Designing a minibinder for a SocA-like Panacea domain protein

The surface this binder covers runs from a polar, acidic patch, across strands, to a loop bearing hydrophobic side chains. It belongs to our target, an antitoxin SocA-like Panacea domain-containing protein from Bacilli.

The target sequence, possibly one domain of the protein: MSKPYLAMYVADYIIDYCNKHDIEINNLKLQKVMYYLQAKSLVETNEPLIDEELQKWKYGPVVPTVYHEYKNNGAGNISDIGPILREAKPGEKANFLGRYVQEIYSPELIGQDDRESINEVVNSLSKYTGFELVNKTHEHSIWKNAESRINEGAQGIMYTDEEIKNFFTNNEEAQLWKQA

The starting binder, 70 residues long: GPLRKFTPADAAYVRRTLAETEARIESRKGGAKRRFLSKMARLIREFFPAGNIDADILLNNLAMLRNLAQ

The predicted pose of the binder on its target:
């Protein structure tokens, strides 16, 4: 498998890795880790890691599909992973409601080099709480420029891959994965 | 071919069975299986009755979910 990946593949890999290494991971922190992973991939390889767009929410960057998957965990640690339920690709035989495919999670859904890159980011960010990461992302111009619209309740404000890449390229101090 | 529509009997069965199944899912201990079953139930509820879905497909998948939730 090669990038870009379904966001749930990356999210479940992060959770699995964290659980195996006794690193706490909740929904809030998961979203921030995914944002930094996207940034690292864009800066270092000019390709997105995740085949879905992040959005600018009140608490920073979010991948909505992943957020909604784990919102019932609240602020609690995510301790287990179930099957992935995704939309069937064109031409793929659906096995639920004629529209969805059930997949058993496996780390091999992520290519080996990309797994190593994810591990690096997770380890580098393990020292921060989710709220510390939120505060850092609020200082990023690509979030801050949308702040008033977010505070007024606007929804669906997207990050573009281009703006993420440009911001992190021009602000190397924000590249937290380099500061392990 | 054309989608099979829900009869009044189908609709009554879906309403009753989905509600019973949702209650059974909610009574389970939290975890990945409960979360997955809840997602399936939510999708079935979103398609019924307003969704563009063949009634036999939805009924078959509701029966499957009921069995998984036992």
């Amino acid at each position: 498998m090669s990038k870009p990946y379904l966001a749930m593949y990356v999210a479940d890999y992060i959770i699995d890795y964290c659980n195996k290494h006794d690193i706490e991971i909740n929904n809030l922190k998961l979203q921030k880790v995914m944002y930094y992973l996207q940034a690292k991939s864009l800066v270092e390889t000019n390709e997105p890691l995740i085949d879905e767009e992040l959005q600018k929410w009140k608490y920073g960057p979010v991948v909505p599909t992943v957020y909604h998957e784990y919102k019932n965990n609240g602020a609690g640690n995510i301790s287990d992973i179930g099957p992935i339920l995704r939309e069937a690709k064109p031409g793929e035989k659906a096995n639920f409601l004629g529209r969805y495919v059930q997949e058993i999670y496996s780390p091999e859904l992520i290519g080996q080099d990309d797994r190593e890159s994810i591990n690096e980011v997770v380890n580098s960010l393990s020292k921060y709480t989710g709220f510390e990461l939120v505060n850092k992302t609020h200082e990023h111009s690509i979030w801050k420029n949308a702040e008033s619209r977010i505070n007024e309740g606007a929804q669906g404000i997207m990050y573009t891959d281009e703006e993420i890449k440009n911001f992190f390229t021009n602000n190397e101090e924000a590249q937290l994965w380099k500061q392990a | 071919g054309p989608l099979r529509k829900f009869t009044p009997a189908d609709a009554a069965y879906v309403r009753r069975t989905l509600a019973e199944t949702e209650a059974r899912i909610e009574s389970r201990k939290g975890g990945a299986k409960r979360r997955f079953l809840s997602k399936m139930a939510r999708l079935i509820r979103e398609f019924f009755p307003a969704g563009n879905i063949d009634a036999d497909i939805l009924l078959n998948n509701l029966a499957m979910l009921r069995n998984l939730a036992q």

Every interface here is generated by a model, and every effect on binding is predicted from those structures, not measured.

At the start, the binder's second helix lays A32, R35 and K39 against the acidic patch around target E69 and D80, and F36 against target P83, L85 and Q102. The rest of that helix, the following loop and the third helix gather around target F96 and L97. Each candidate is made from the running best and compared with it.

1. With R35K+L43Y+N61I, predicted affinity falls sharply. In the starting binder, R35 forms salt bridges with target E69 and D80, L43 rests on target L85, F96 and Y100, and N61 hydrogen-bonds to the backbone of target L97. The candidate cannot be placed reliably, so we cannot tell which change matters most. The edits are dropped.

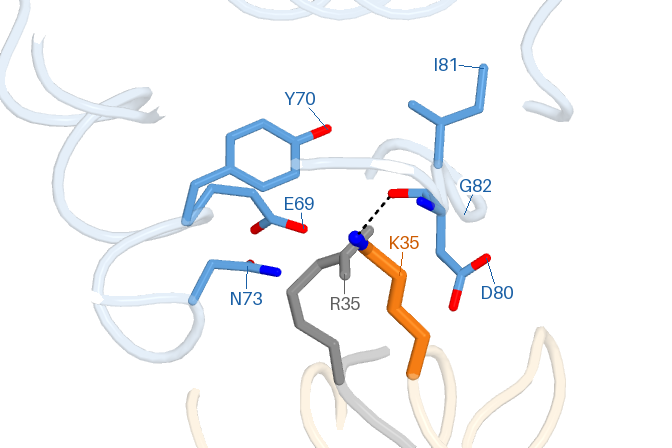
R35K near target E69, Y70 and D80, with the old side chain gray, the new one orange and the target's residues blue. The close-ups each come from a single predicted structure, whose polar contacts are dashed; a bond that most other predictions lack is treated as absent in the text.

2. N52T+N61Y is expected to be a much weaker binder. Binder N52, in the loop, bonds to target R99 through its backbone, which threonine could in principle also do. Tyrosine at 61 may be too large to take over asparagine's bond to the target backbone, but no dependable arrangement emerges to confirm this. The start remains the running best.

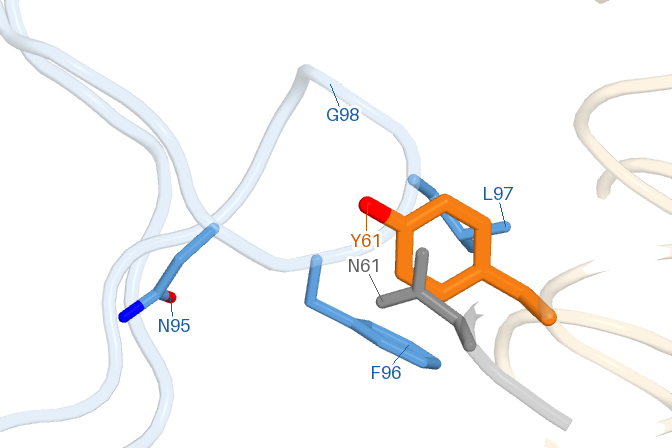
N61Y beside target N95, F96, L97 and G98.

3. The single edit F47H is expected to reduce affinity greatly. The binder's phenylalanine lies against target L97, R99 and Y100. Histidine is smaller and more polar, and may give up that packing without gaining anything in return, though its placement is too uncertain to say. F47 stays.

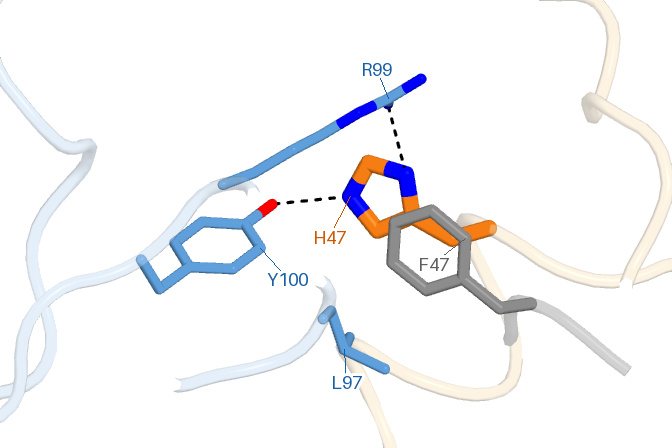
F47H with target L97, R99 and Y100.

4. For I44M+L58D, predicted binding is severely reduced. Binder I44 sits on target F96 and L97, while L58 only grazes the latter. A flexible methionine might fit less snugly, and aspartate brings a charge near a greasy surface, but the model finds no convincing complex. Neither edit is kept.

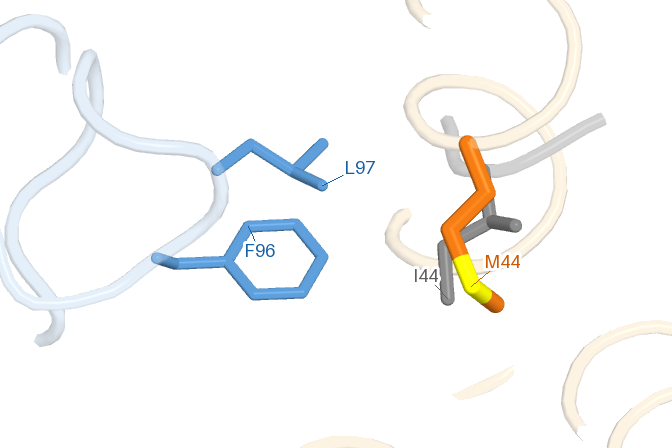
I44M next to target F96 and L97.

5. M40Q+M64R leaves predicted binding essentially unchanged. Both binder methionines originally touch target F96. Glutamine, of similar length, preserves that contact at 40, whereas R64 finds no stable partner. Neither methionine seems indispensable here, and we continue from the starting design.

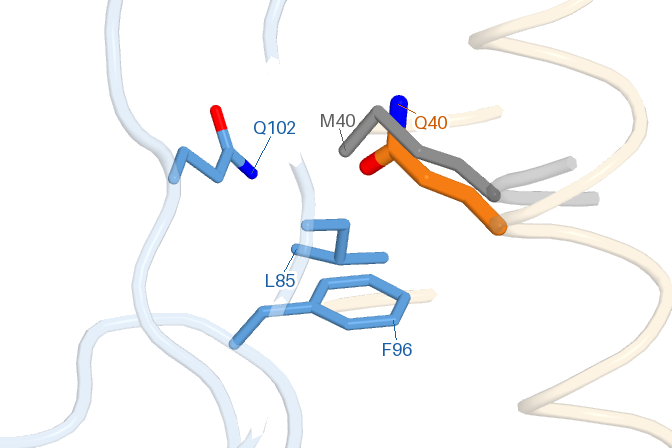
M40Q among target L85, F96 and Q102.

6. F47E+N61S is expected to enhance affinity. Binder E47 trades aromatic packing for a salt bridge with target R99, and the compact S61 retains both the hydrogen bond to the target L97 backbone and the contacts with F96 and L97. Binder L58 now reaches L97 too, while N52 and M64 lose their holds on the target. Either edit could be responsible, and both enter the running best.

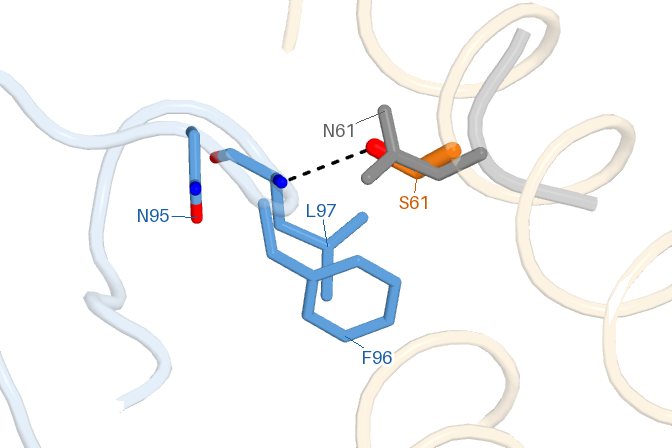
N61S beside target N95, F96 and L97.

7. After K33A+L59K, predicted affinity stays about level. Neither binder position engages the target consistently, before or after, which probably explains why removing one charge and adding another matters so little. These edits are not carried forward.

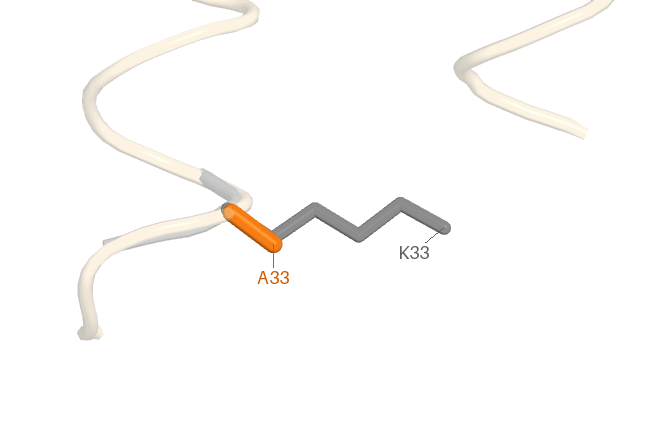
K33A, with no target residue near enough to draw.

8. Predicted affinity falls steeply with R35H+K39N+L43V. Binder H35 and N39 still touch the target, but both salt bridges to target E69 vanish, along with the hydrogen bond from K39 to the target L85 backbone. V43 exchanges target L85 for L97. Losing long, positive side chains beside an acidic patch is a plausible cause, although valine may contribute. We discard all three.

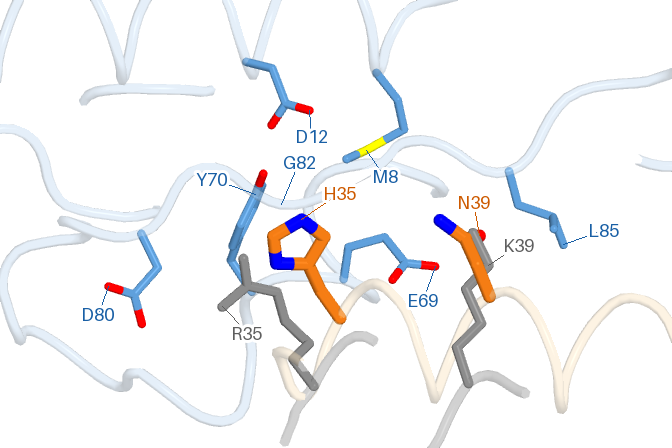
R35H+K39N near target E69, Y70, D80 and L85.

9. S61Y alone is expected to make a far weaker binder. The tyrosine still lies against target F96 and L97, but the hydrogen bond to the L97 backbone disappears, as does binder L58's contact there. A new bond from binder E47 to target Y100 does not compensate. This suggests that 61 needs a small polar group able to approach the target's main chain, and serine stays.

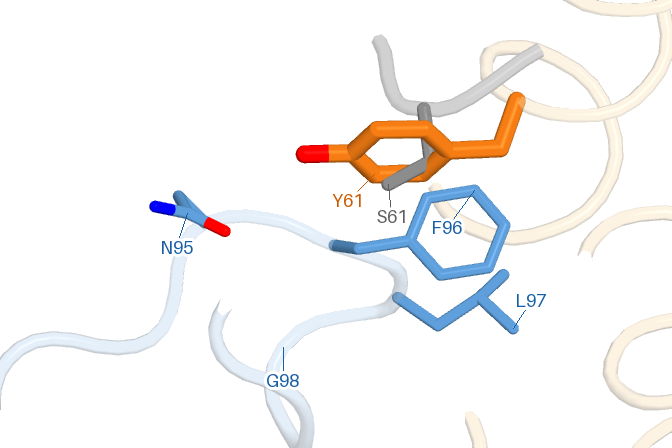
S61Y with target N95, F96, L97 and G98.

10. With I57S+L58W, predicted binding is reduced. Both positions, on the binder's third helix, normally flank target L97. Tryptophan maintains its contact, but serine hardly reaches the target. Thinner hydrophobic cover for L97 may be the cost, or the ring may be too bulky. The running best stands.

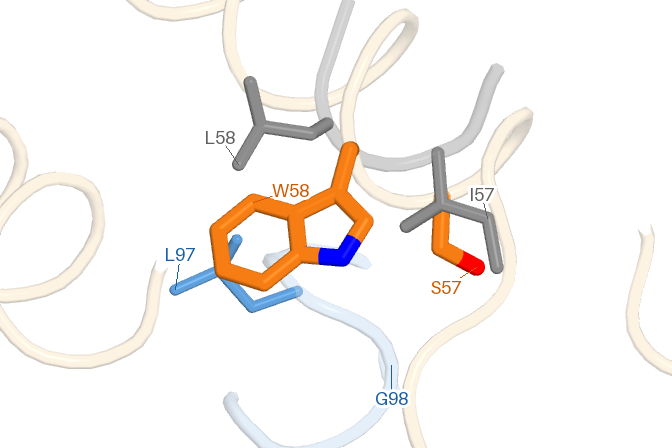
I57S+L58W beside target L97 and G98.

11. R35M+I44V+I57V is expected to reduce affinity. Uncharged M35 loses the salt bridge to target E69 and only brushes the surface. The valines keep their hydrophobic partners with one carbon fewer each, while binder L43 slips off target F96. Lost charge and looser packing could both count, and the edits are set aside.

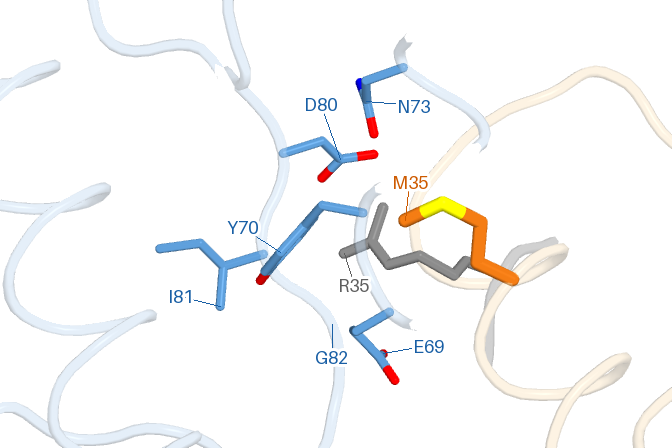
R35M near target E69, Y70 and N73.

12. For A32H+L43V+E47M, predicted affinity falls. Binder H32 adds a hydrogen bond to target D80 and a contact with G82. However, the shorter V43 leaves target L85 and F96 while picking up L97, and M47 replaces the salt bridge to target R99 with packing. The losses may outweigh a gain at 32, but the effects cannot be separated. None is retained.

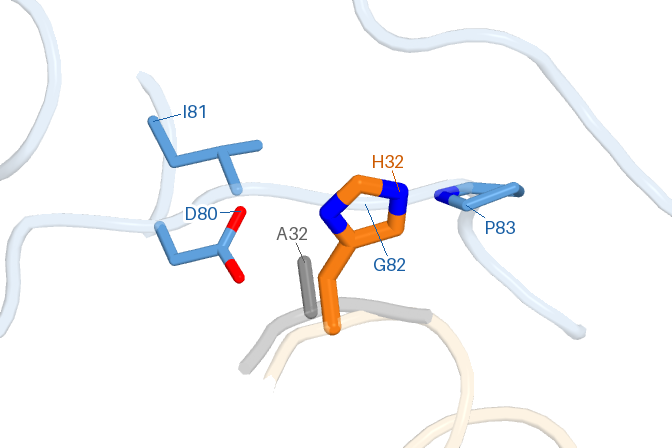
A32H with target D80, I81, G82 and P83.

13. M40V+L43A+S61Y is expected to be a much weaker binder. V40 still meets target F96, but A43 reaches only target Y100, and Y61 again lacks the backbone hydrogen bond. Binder F36, I44 and I57 each lose hydrophobic contact, despite gains at K39 and E47. Since S61Y is damaging alone, we cannot assign a cost to the smaller side chains. The candidate is dropped.

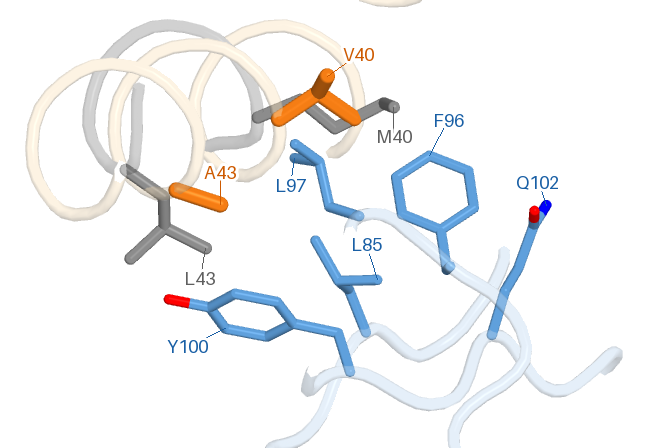
M40V+L43A among target L85, F96, L97 and Y100.

14. Predicted binding is greatly reduced by R35K+L58R. Lysine keeps the positive charge, yet bonds to the backbone of target E69 instead of forming a salt bridge, and no longer touches target Y70. Binder R58 abandons target L97, an unpromising neighbor for a charged group. Either loss could matter, so R35 and L58 remain.

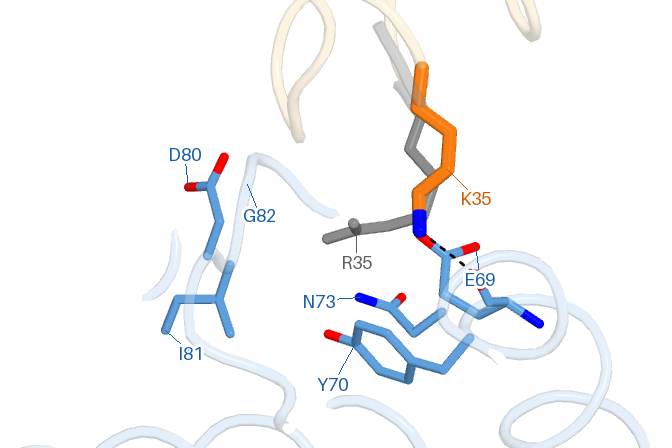
R35K beside target E69, Y70, N73 and D80.

15. With G31N+F36W, predicted affinity falls a long way. Binder position 31 only skims the target in either form. W36 keeps target P83 and Q102 but loses L85, perhaps because the larger ring sits awkwardly. These modest contact changes do not fully explain so large a drop. Neither edit is adopted.

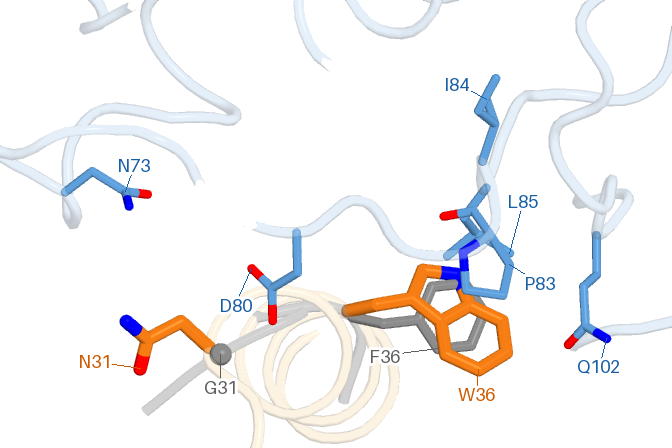
G31N+F36W near target N73, D80, P83, L85 and Q102.

16. F36R+K39R+M64R is expected to be a stronger binder. R36 reaches into the acidic patch, forming salt bridges with target D12 and E69 and hydrogen bonds to Y70 and the G82 backbone. Binder R39 keeps only the bridge to E69, and R64, unattached in candidate 5, now bonds to target Q102 and the N95 backbone. Binder K33 also engages target D80 and G82, while E47 loses its bridge to target R99. Arginine's reach and hydrogen-bond donors plausibly help at both ends of the site, though no edit is isolated. This becomes the running best.

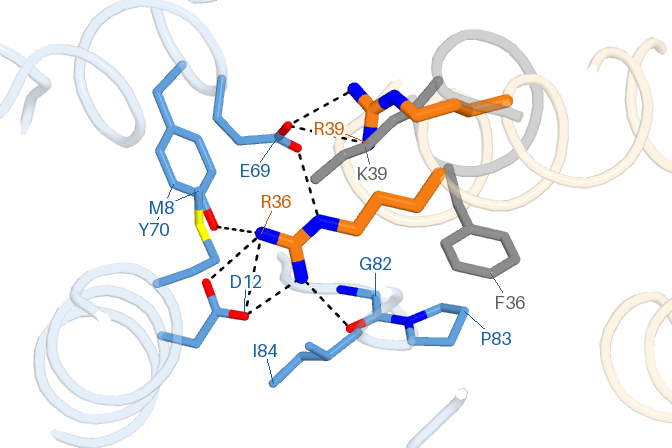
F36R+K39R with target D12, E69, Y70, G82 and P83.

17. R36I+M40I is expected to reduce affinity drastically. Isoleucine cannot reproduce binder R36's salt bridges and side-chain hydrogen bonds, and its branched shape may fit poorly where M40 meets target F96 and Q102. With no trustworthy placement for this candidate, both explanations remain inferences. R36 and M40 stay.

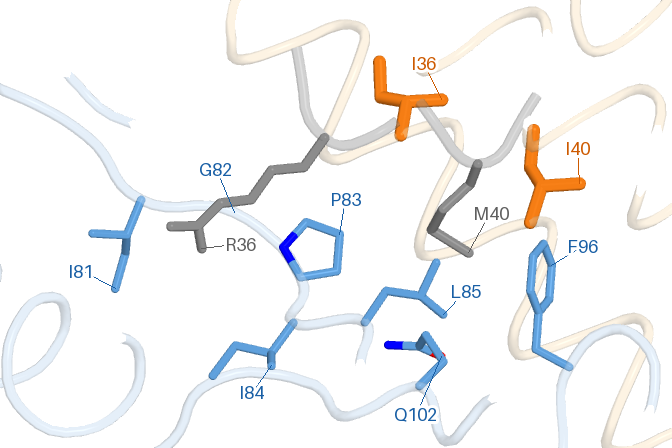
R36I+M40I, laid onto the earlier design's pose, near target G82, P83, F96 and Q102.

18. With A32N, predicted binding is improved. Binder N32 retains alanine's backbone hydrogen bond to target D80, adds bonds to target N73 and to both the side chain and backbone of D80, and rests against Y70. Its contact with target I81 goes, as does binder R36's with target M8. The amide's fit to this polar patch probably explains the gain, and the edit is kept.

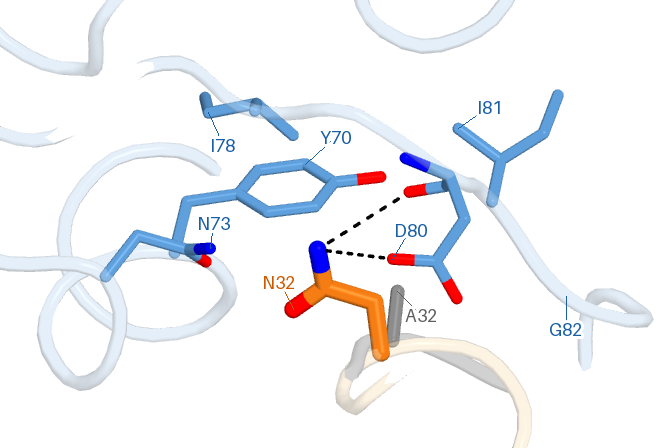
A32N among target Y70, N73, D80 and I81.

The overall best is candidate 18, which carries A32N+F36R+K39R+F47E+N61S+M64R and is expected to be a far stronger binder than the start, with a confidently modelled interface.

Its sequence: GPLRKFTPADAAYVRRTLAETEARIESRKGGNKRRRLSRMARLIREEFPAGNIDADILLNSLARLRNLAQ

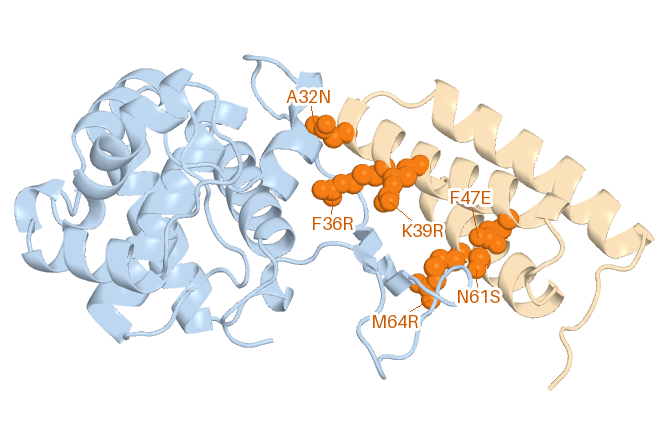
The whole final complex, with the target pale blue, the binder pale orange and side chains that differ from the start as orange spheres.

So what does this target want? At its acidic patch, around D12, E69 and D80, the predictions favor hydrogen-bond donors and long positive side chains: asparagine at binder position 32, the only gain traced to a single edit, and arginine at 35 and 36. The case for R39 is thinner, since it arrives with other edits and has no steady contact in the final complex.

Around target F96, L97 and Y100, they favor a hydrophobic cradle of binder M40, L43, I44, I53, I57 and L58, although glutamine appears tolerated at 40. A small polar residue at 61 should bond to the target L97 backbone, and arginine at 64 can reach target N95 and Q102. Glutamate at 47 is favored together with S61, though its salt bridge does not persist.

The predictions argue against tyrosine at binder position 61 and histidine at 47, each tested alone. From combined edits, and so less firmly, they also discourage replacing R35, placing tryptophan or isoleucine at 36, shortening the cradle's side chains, or putting a charge at 58.